The target was a DNA-binding helix-turn-helix protein from Bacillota.

Target sequence: MEKFQVCNSVSVIRKERGYTQLKLAKLADFSQQYISNIERGVLIPSIAKAIKLAEVLGVCHGELFFKCEIKD

Starting antibody Fv, with heavy (HC) and light (LC) chains each numbered sequentially: VH: QVQLVQSGAEVKKPGASVKVSCKASGYSFNVRLFNWVRQAPGQGLEWMGDIYPGQGYTQYDKKFQGRVTMTRDTSISTAYMELSRLRSDDTAVYYCARLYYGGPRGSTEEVWGQGTTVTVSS VL: DIQMTQSPSFLSASVGDRVTITCRASQGFDDIFAWYQQKPEKAPKRLIYADNKLESGVPSRFSGSGSGTEFTLTISSLQPEDFATYYCQQTSGDAWTFGQGTKLEIK

Backbone model:
């Protein structure tokens, strides 16, 4: 049985837009701590919140959140 | 194909207000941040603020807080910057810019308007 | 509140020279830097974004480097079209800040 987790490219893409965590949080109507927790993989947002982040960043949500393999 | 077209040059007296428009074409207006940057004659670039047209969220540099208002009209894909209580040192070229870099390794999406010269003189 | 200091403010150089422009910021945790080129009577043009990523269509002689509060733009071999004014830009918090500019002129 293959195990997987959800990874994200939020930090890479927001930096490409010139957005700090604080700026992205304000645009998406989230807290900066919530963005930080997403980036570190501490939390996986709901599909609705993932789509909202993707809209703010101008990408498809699948580009932002994707399946990756668990190590260890 | 993406263009930002700004309103024409303006001459104003101290104490007046100016409203510069920036019309976008060739892409979805609501989902990209618009920046306003000015440049006084012989001087450097100065960021004034930005607006996210979808929700109308704004952020202003502290230097302009209380004098600047950024708005948009989504029905005509146009962003606006209004600066009040003008002073002679507000004489500058005012730019709108969209600074988007799409995709994993996509082409540049940087677009600047042509600039709007605002002259404030007695 | 970010304060940016760009050095030098003015640089005179010859075609073929290697030049370095440095930008120092007052705050160290935000590493989102960009570099812009501006020619007279023209809007600025971004060269480097996200600290060290080269914008599409920009020649590889341009590179960005640095970390923390100090970032550097390097032009490895100046060309005639590179004489312009260069600005660094940092995003910190929800605000943007430009450096005061470096005017690069032909010697």
């Amino acid at each position: 049985m293959e195990k997987f987790q959800v990874c994200n490219s939020v930090s890479v893409i927001r930096k490409e837009r010139g957005y700090t965590q604080l700026k992205l949080a304000k645009l998406a109507d989230f807290s900066q701590q919530y963005i930080s927790n997403i980036e570190r993989g501490v939390l996986i947002p709901s599909i609705a919140k993932a789509i909202k982040l993707a809209e703010v960043l101008g990408v498809c949500h699948g580009e932002l959140f994707f399946k990756c393999e668990i190590k260890d | 194909q993406v263009q930002l077209v700004q309103s024409g040059a303006e001459v104003k007296k101290p104490g007046a207000s100016v409203k510069v428009s920036c019309k976008a074409s060739g892409y979805s207006f609501n989902v990209r941040l618009f920046n306003w940057v000015r440049q006084a004659p012989g001087q450097g670039l100065e960021w004034m603020g930005d607006i996210y047209p979808g929700q109308g969220y704004t952020q202003y540099d502290k230097k302009f807080q209380g004098r600047v208002t950024m708005t948009r009209d989504t029905s005509i894909s146009t962003a606006y910057m209004e600066l009040s209580r003008l002073r002679s040192d507000d004489t500058a070229v005012y730019y709108c810019a969209r600074l988007y870099y799409g995709g994993p390794r996509g082409s540049t999406e940087e677009v600047w308007g042509q600039g709007t010269t605002v002259t404030v003189s007695s | 509140d970010i304060q940016m200091t760009q050095s030098p403010s003015f640089l005179s150089a010859s075609v073929g020279d290697r030049v370095t422009i440095t930008c120092r910021a007052s705050q160290g945790f935000d590493d989102i830097f960009a570099w812009y080129q501006q020619k007279p009577e023209k809007a600025p043009k971004r060269l480097i974004y996200a600290d060290n990523k080269l914008e599409s269509g920009v020649p590889s002689r341009f590179s960005g480097s640095g970390s923390g509060t100090e970032f550097t733009l390097t032009i490895s071999s100046l060309q005639p079209e590179d004489f312009a004014t260069y600005y660094c830009q940092q995003t910190s918090g929800d605000a943007w800040t430009f450096g005061q500019g470096t005017k690069l002129e032909i010697k």

Every structure and outcome here came from a prediction model, and none was measured at the bench.

The first variant was HC Val31Asn, at a CDR-H1 valine that grazed target Glu55 and Val56. Predicted binding was essentially unchanged, and the starting design remained the baseline. Asparagine brushed the same pair, suggesting that this position was too peripheral for its polarity to matter.

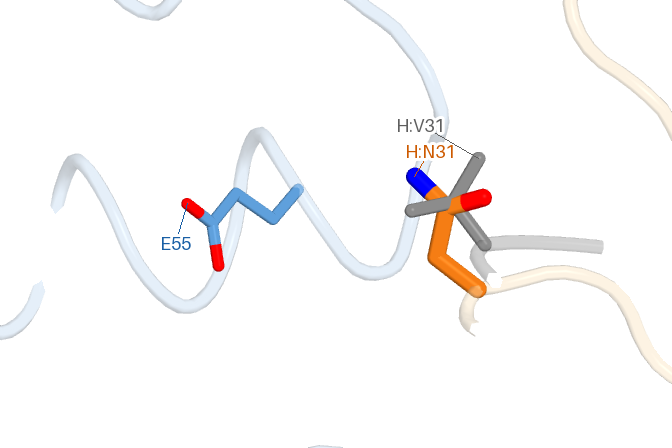
HC Val31Asn near target Glu55, with the old side chain gray, the new one orange and the target blue. Dashes in these pictures mark polar contacts in a single prediction; the text follows the consensus of the predictions, so the two can differ.

HC Gln55Lys + HC Pro104Arg replaced a CDR-H2 glutamine with no stable target contact and a CDR-H3 proline that skimmed target Glu63. The pair was predicted to strengthen binding and became the baseline. HC Lys55 formed a salt bridge with target Asp29, despite the like charge of target Lys52 nearby, and HC Tyr57 gained packing and a hydrogen bond with that aspartate. HC Arg104 only grazed target Cys60 and Glu63. The contacts around Asp29 offer a plausible explanation, although neither swap was tested alone.

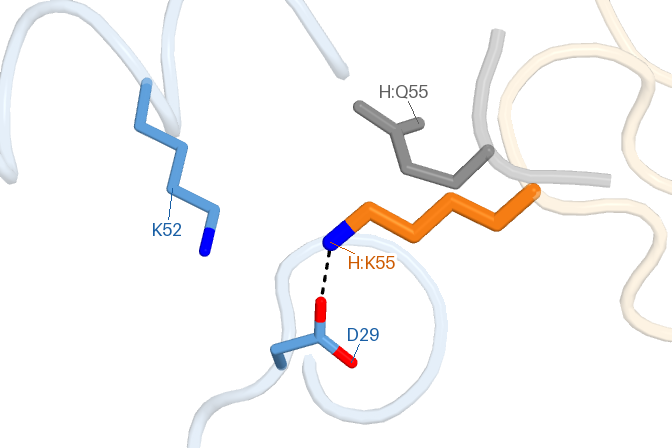
HC Gln55Lys with target Asp29 and Lys52.

HC Arg104Ser + LC Ile32Arg changed that lightly engaged arginine and a CDR-L1 isoleucine nestled against target Lys15, Gly18, Tyr19 and Thr20. This variant was far inferior by the score and was dropped. It could not be placed reliably on the target. A long, positive side chain may have suited the snug site beside Lys15 poorly, but the two swaps' effects could not be separated.

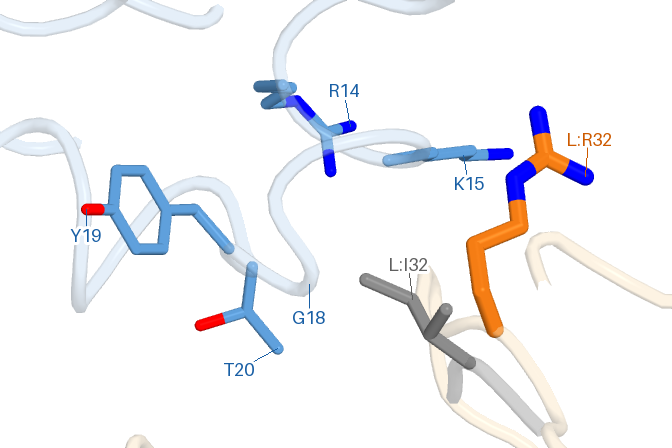
LC Ile32Arg laid onto the earlier pose, with target Lys15, Gly18, Tyr19 and Thr20.

LC Ala50Arg altered a CDR-L2 alanine that lightly touched target Lys15 and Glu16. It was predicted to weaken binding greatly, so alanine stayed. No dependable bound structure emerged. Arginine probably needed more room than was available, and its charge may have opposed that of Lys15.

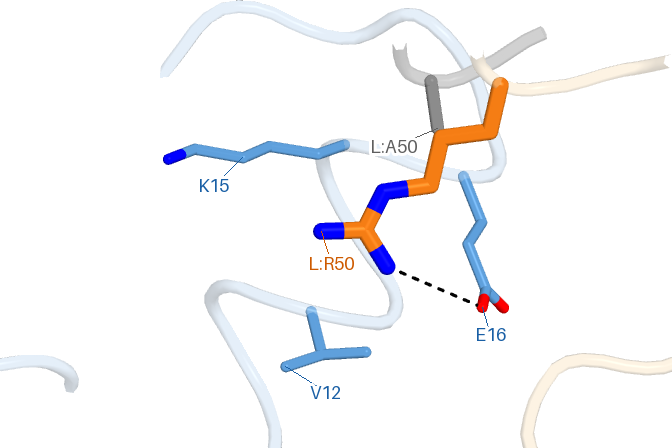
LC Ala50Arg with target Val12, Lys15 and Glu16.

In CDR-L3, LC Thr91His replaced a threonine that skirted target Gly18 and Thr20. The swap was computed to be unfavorable and was not kept. Histidine nevertheless rested against Gly18 and hydrogen-bonded to its backbone. Elsewhere, HC Val31 gained packing with target Glu55, and LC Asp94 a backbone hydrogen bond to target Lys23. These added contacts did not explain the decline.

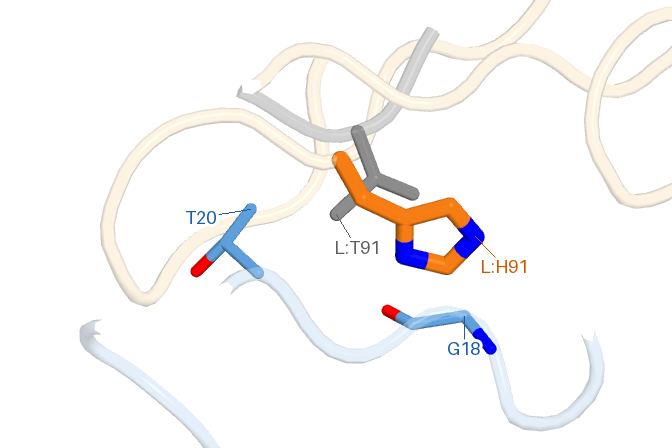
LC Thr91His beside target Gly18 and Thr20.

HC Glu109Lys reversed the charge of a CDR-H3 residue with no lasting target contact. It was predicted to boost binding and joined the baseline. Lysine also found no steady partner, and the only gain was HC Val31 settling against target Glu55. The effect may have been indirect, through loop shape or longer-range electrostatics.

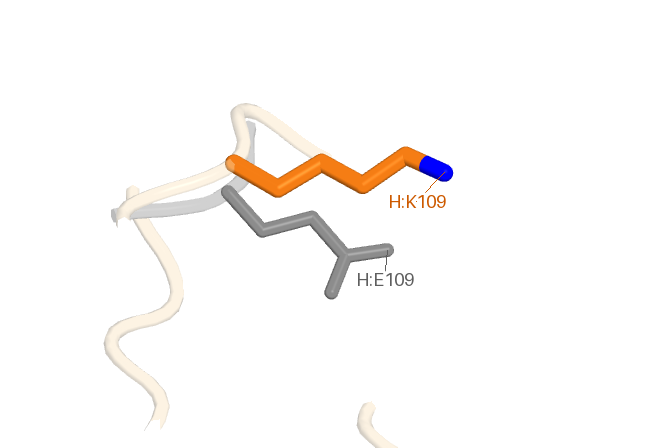
HC Glu109Lys, with no target residue close enough to draw.

HC Arg105Asn shortened a CDR-H3 side chain that leaned on target Ile13. The variant was roughly level by the score, leaving the baseline in place. Asparagine made no persistent contact, so the packing against Ile13 was apparently dispensable.

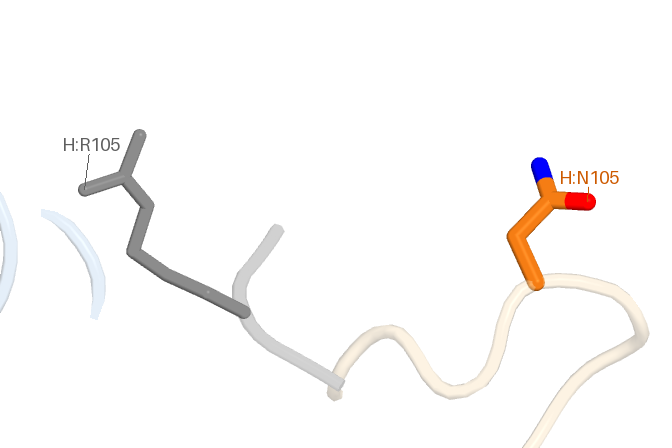
HC Arg105Asn, with the old binder laid onto the new pose and no target residue within drawing range.

LC Ile32Val trimmed one carbon from the isoleucine touching target Lys15, Gly18, Tyr19 and Thr20. It was predicted to diminish binding and was set aside. Valine retained Lys15 and Gly18 but lost the other two, while LC Ala50 gained packing with Lys15. Isoleucine's extra reach likely helped it fill this site.

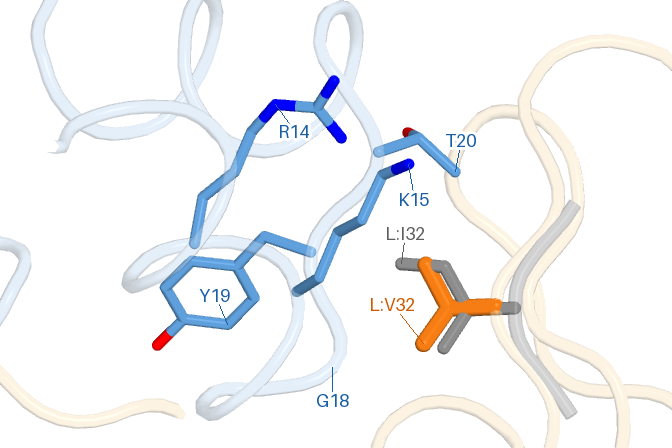
LC Ile32Val among target Lys15, Gly18, Tyr19 and Thr20.

HC Thr108Arg + LC Ser92Ala changed two small polar residues, in CDR-H3 and CDR-L3, that brushed target Arg17 and Thr20, respectively. The combination was computed to be strongly unfavorable, and the baseline stood. Its placement on the target was uncertain. Crowding and charge repulsion near Arg17 were possible causes, as was the loss of the serine hydroxyl.

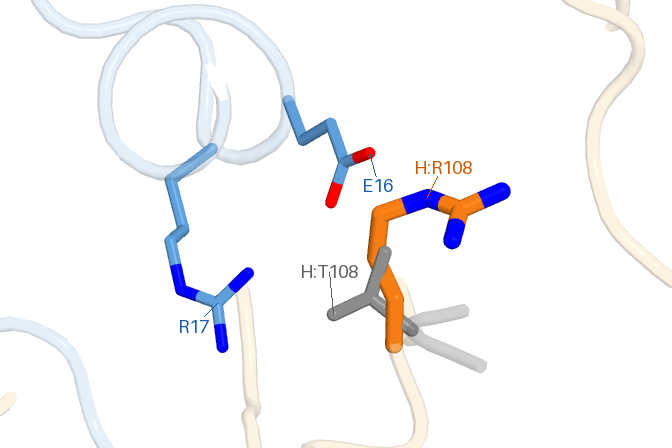
HC Thr108Arg near target Glu16 and Arg17.

HC Leu33Trp enlarged a CDR-H1 leucine seated against target Tyr19, Lys23 and Leu27. It was predicted to weaken binding sharply, so leucine was retained. Tryptophan touched Tyr19 and Lys23 but lost Leu27. HC Tyr57 also lost its hold on target Asp29, and HC Val31 its packing with target Glu55. The bulky ring probably shifted the neighboring heavy-chain surface out of position.

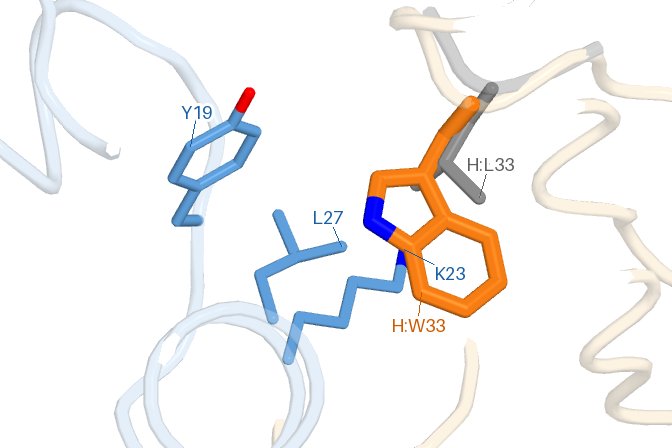
HC Leu33Trp with target Tyr19, Lys23 and Leu27, the old binder laid onto the new pose.

LC Ile32Tyr put an aromatic ring where isoleucine met target Lys15, Gly18, Tyr19 and Thr20. It was markedly inferior by the score and was discarded. The model found no convincing bound arrangement. Taken with the valine result, this suggested a site sensitive to size and shape, underfilled by valine and crowded by tyrosine.

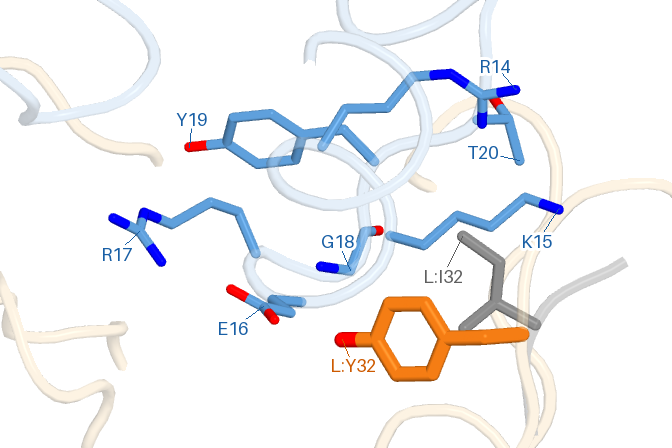
LC Ile32Tyr laid onto the earlier pose, with target Arg14 through Thr20.

HC Arg32Asn + LC Gly93Asn replaced a CDR-H1 arginine grazing target Glu55 and Gly58 and a CDR-L3 glycine whose backbone hydrogen-bonded to target Thr20. The pair was predicted to diminish binding and was not carried forward. HC Asn32 had no stable contact, and LC Asn93 merely brushed Thr20, although LC Asp30 gained packing there. Losing the backbone bond may have mattered, since glycine permits conformations that most residues resist, but either swap could have contributed.

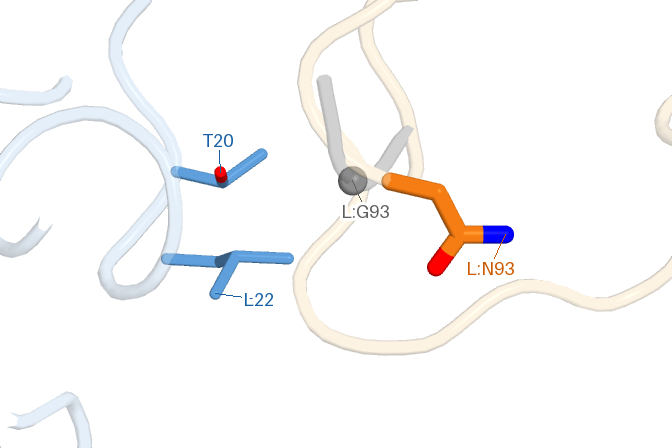
LC Gly93Asn beside target Thr20 and Leu22.

LC Asp31Ser removed a negative charge from a CDR-L1 position without a consistent target partner. It was computed to be favorable and became the baseline. Serine itself only skimmed target Thr20. Its neighbor LC Asp30, however, gave up a salt bridge with target Arg14, packed against target Thr20 and Gln21, and hydrogen-bonded to the backbone of target Leu22. HC Val31 lost its packing with target Glu55. The swap likely helped by letting CDR-L1 settle differently.

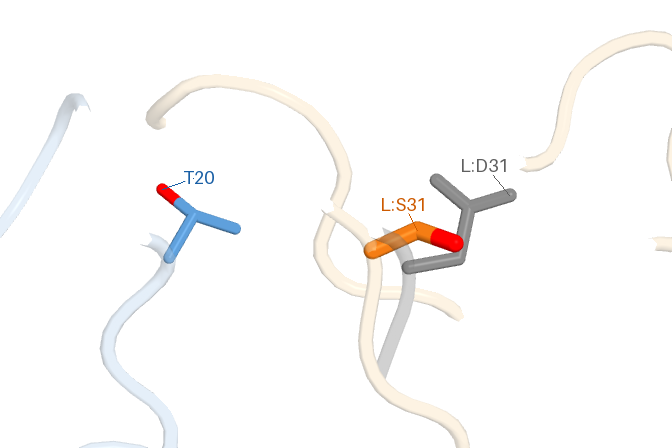
LC Asp31Ser near target Thr20.

LC Ile32Ala + LC Asp94Gln changed the isoleucine spanning target Lys15 and Gly18 through Thr20, along with a CDR-L3 aspartate that lay against target Lys23 and Lys26 and salt-bridged the latter. Together they were predicted to weaken binding severely, and neither was kept. LC Ala32 reached only Lys15, while LC Gln94 touched target Leu22 and Lys23 and hydrogen-bonded to Lys26. LC Asp30 returned to target Arg14, losing hydrogen bonds to target Leu22 and Gln32. HC Thr108 gained packing with target Arg17, but HC Lys55 lost its bridge to target Asp29. Reduced packing and lost charge pairing may both have contributed.

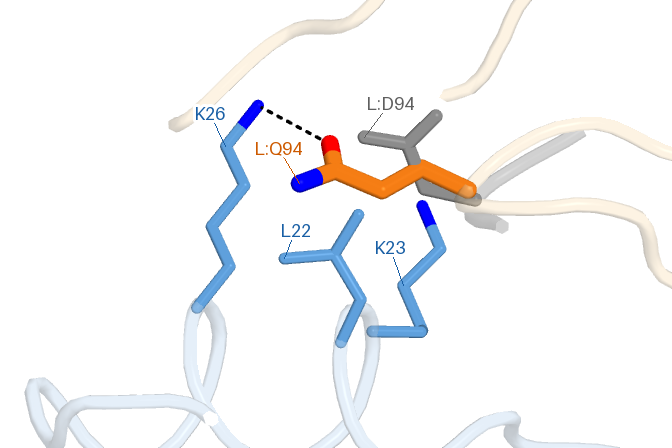
LC Asp94Gln with target Leu22, Lys23 and Lys26.

HC Tyr52Trp + HC Arg105Thr replaced a CDR-H2 tyrosine resting on target Leu27 and the arginine that touched target Ile13 and, in this baseline, salt-bridged target Glu16. Predicted binding stayed about the same, and the baseline was retained. Tryptophan kept Leu27 and added target Val56, while threonine made no lasting contact. Either both swaps mattered little or their effects offset each other.

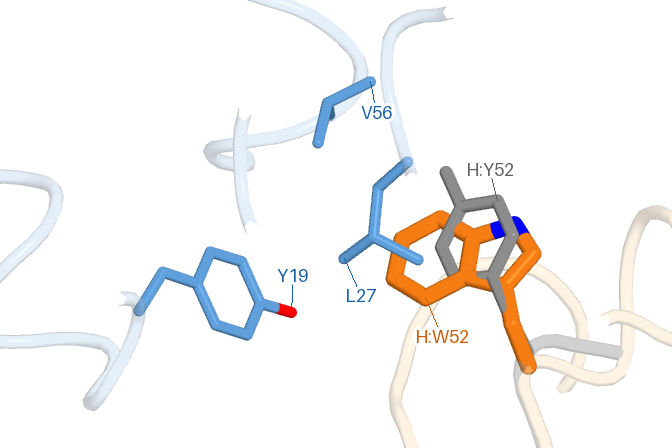
HC Tyr52Trp with target Tyr19, Leu27 and Val56.

The best design overall carried HC Gln55Lys + HC Pro104Arg + HC Glu109Lys + LC Asp31Ser. It was far superior to the start by the score, and its interface was modelled with confidence.

Final sequences: VH: QVQLVQSGAEVKKPGASVKVSCKASGYSFNVRLFNWVRQAPGQGLEWMGDIYPGKGYTQYDKKFQGRVTMTRDTSISTAYMELSRLRSDDTAVYYCARLYYGGRRGSTKEVWGQGTTVTVSS VL: DIQMTQSPSFLSASVGDRVTITCRASQGFDSIFAWYQQKPEKAPKRLIYADNKLESGVPSRFSGSGSGTEFTLTISSLQPEDFATYYCQQTSGDAWTFGQGTKLEIK

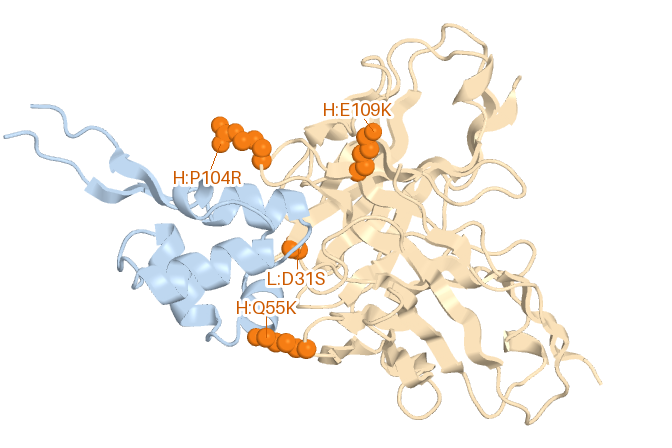
The final complex, with the target pale blue, the binder pale orange and side chains that differ from the start as orange spheres.

Against this target, the predictions favored medium-sized aliphatic side chains at two positions: LC Ile32 against target Lys15 and Gly18 through Thr20, and HC Leu33 against target Tyr19, Lys23 and Leu27. An aromatic residue at HC 52 also covered Leu27. Complementary charges surrounded this packing, with HC Asp50 and LC Asp94 meeting target Lys23 and Lys26, and HC Lys55 and LC Lys53 meeting target Asp29 and Glu16, although none of these pairs was tested alone. HC Tyr57, LC Asp30 and the LC Gly93 backbone supplied hydrogen bonds.

The predictions also favored serine over aspartate at LC 31 and lysine over glutamate at HC 109, despite little or no direct contact, and tolerated asparagine at HC 31 and HC 105. They argued against shrinking or enlarging LC Ile32, and against putting bulky side chains in place of HC Leu33, LC Ala50 or LC Thr91.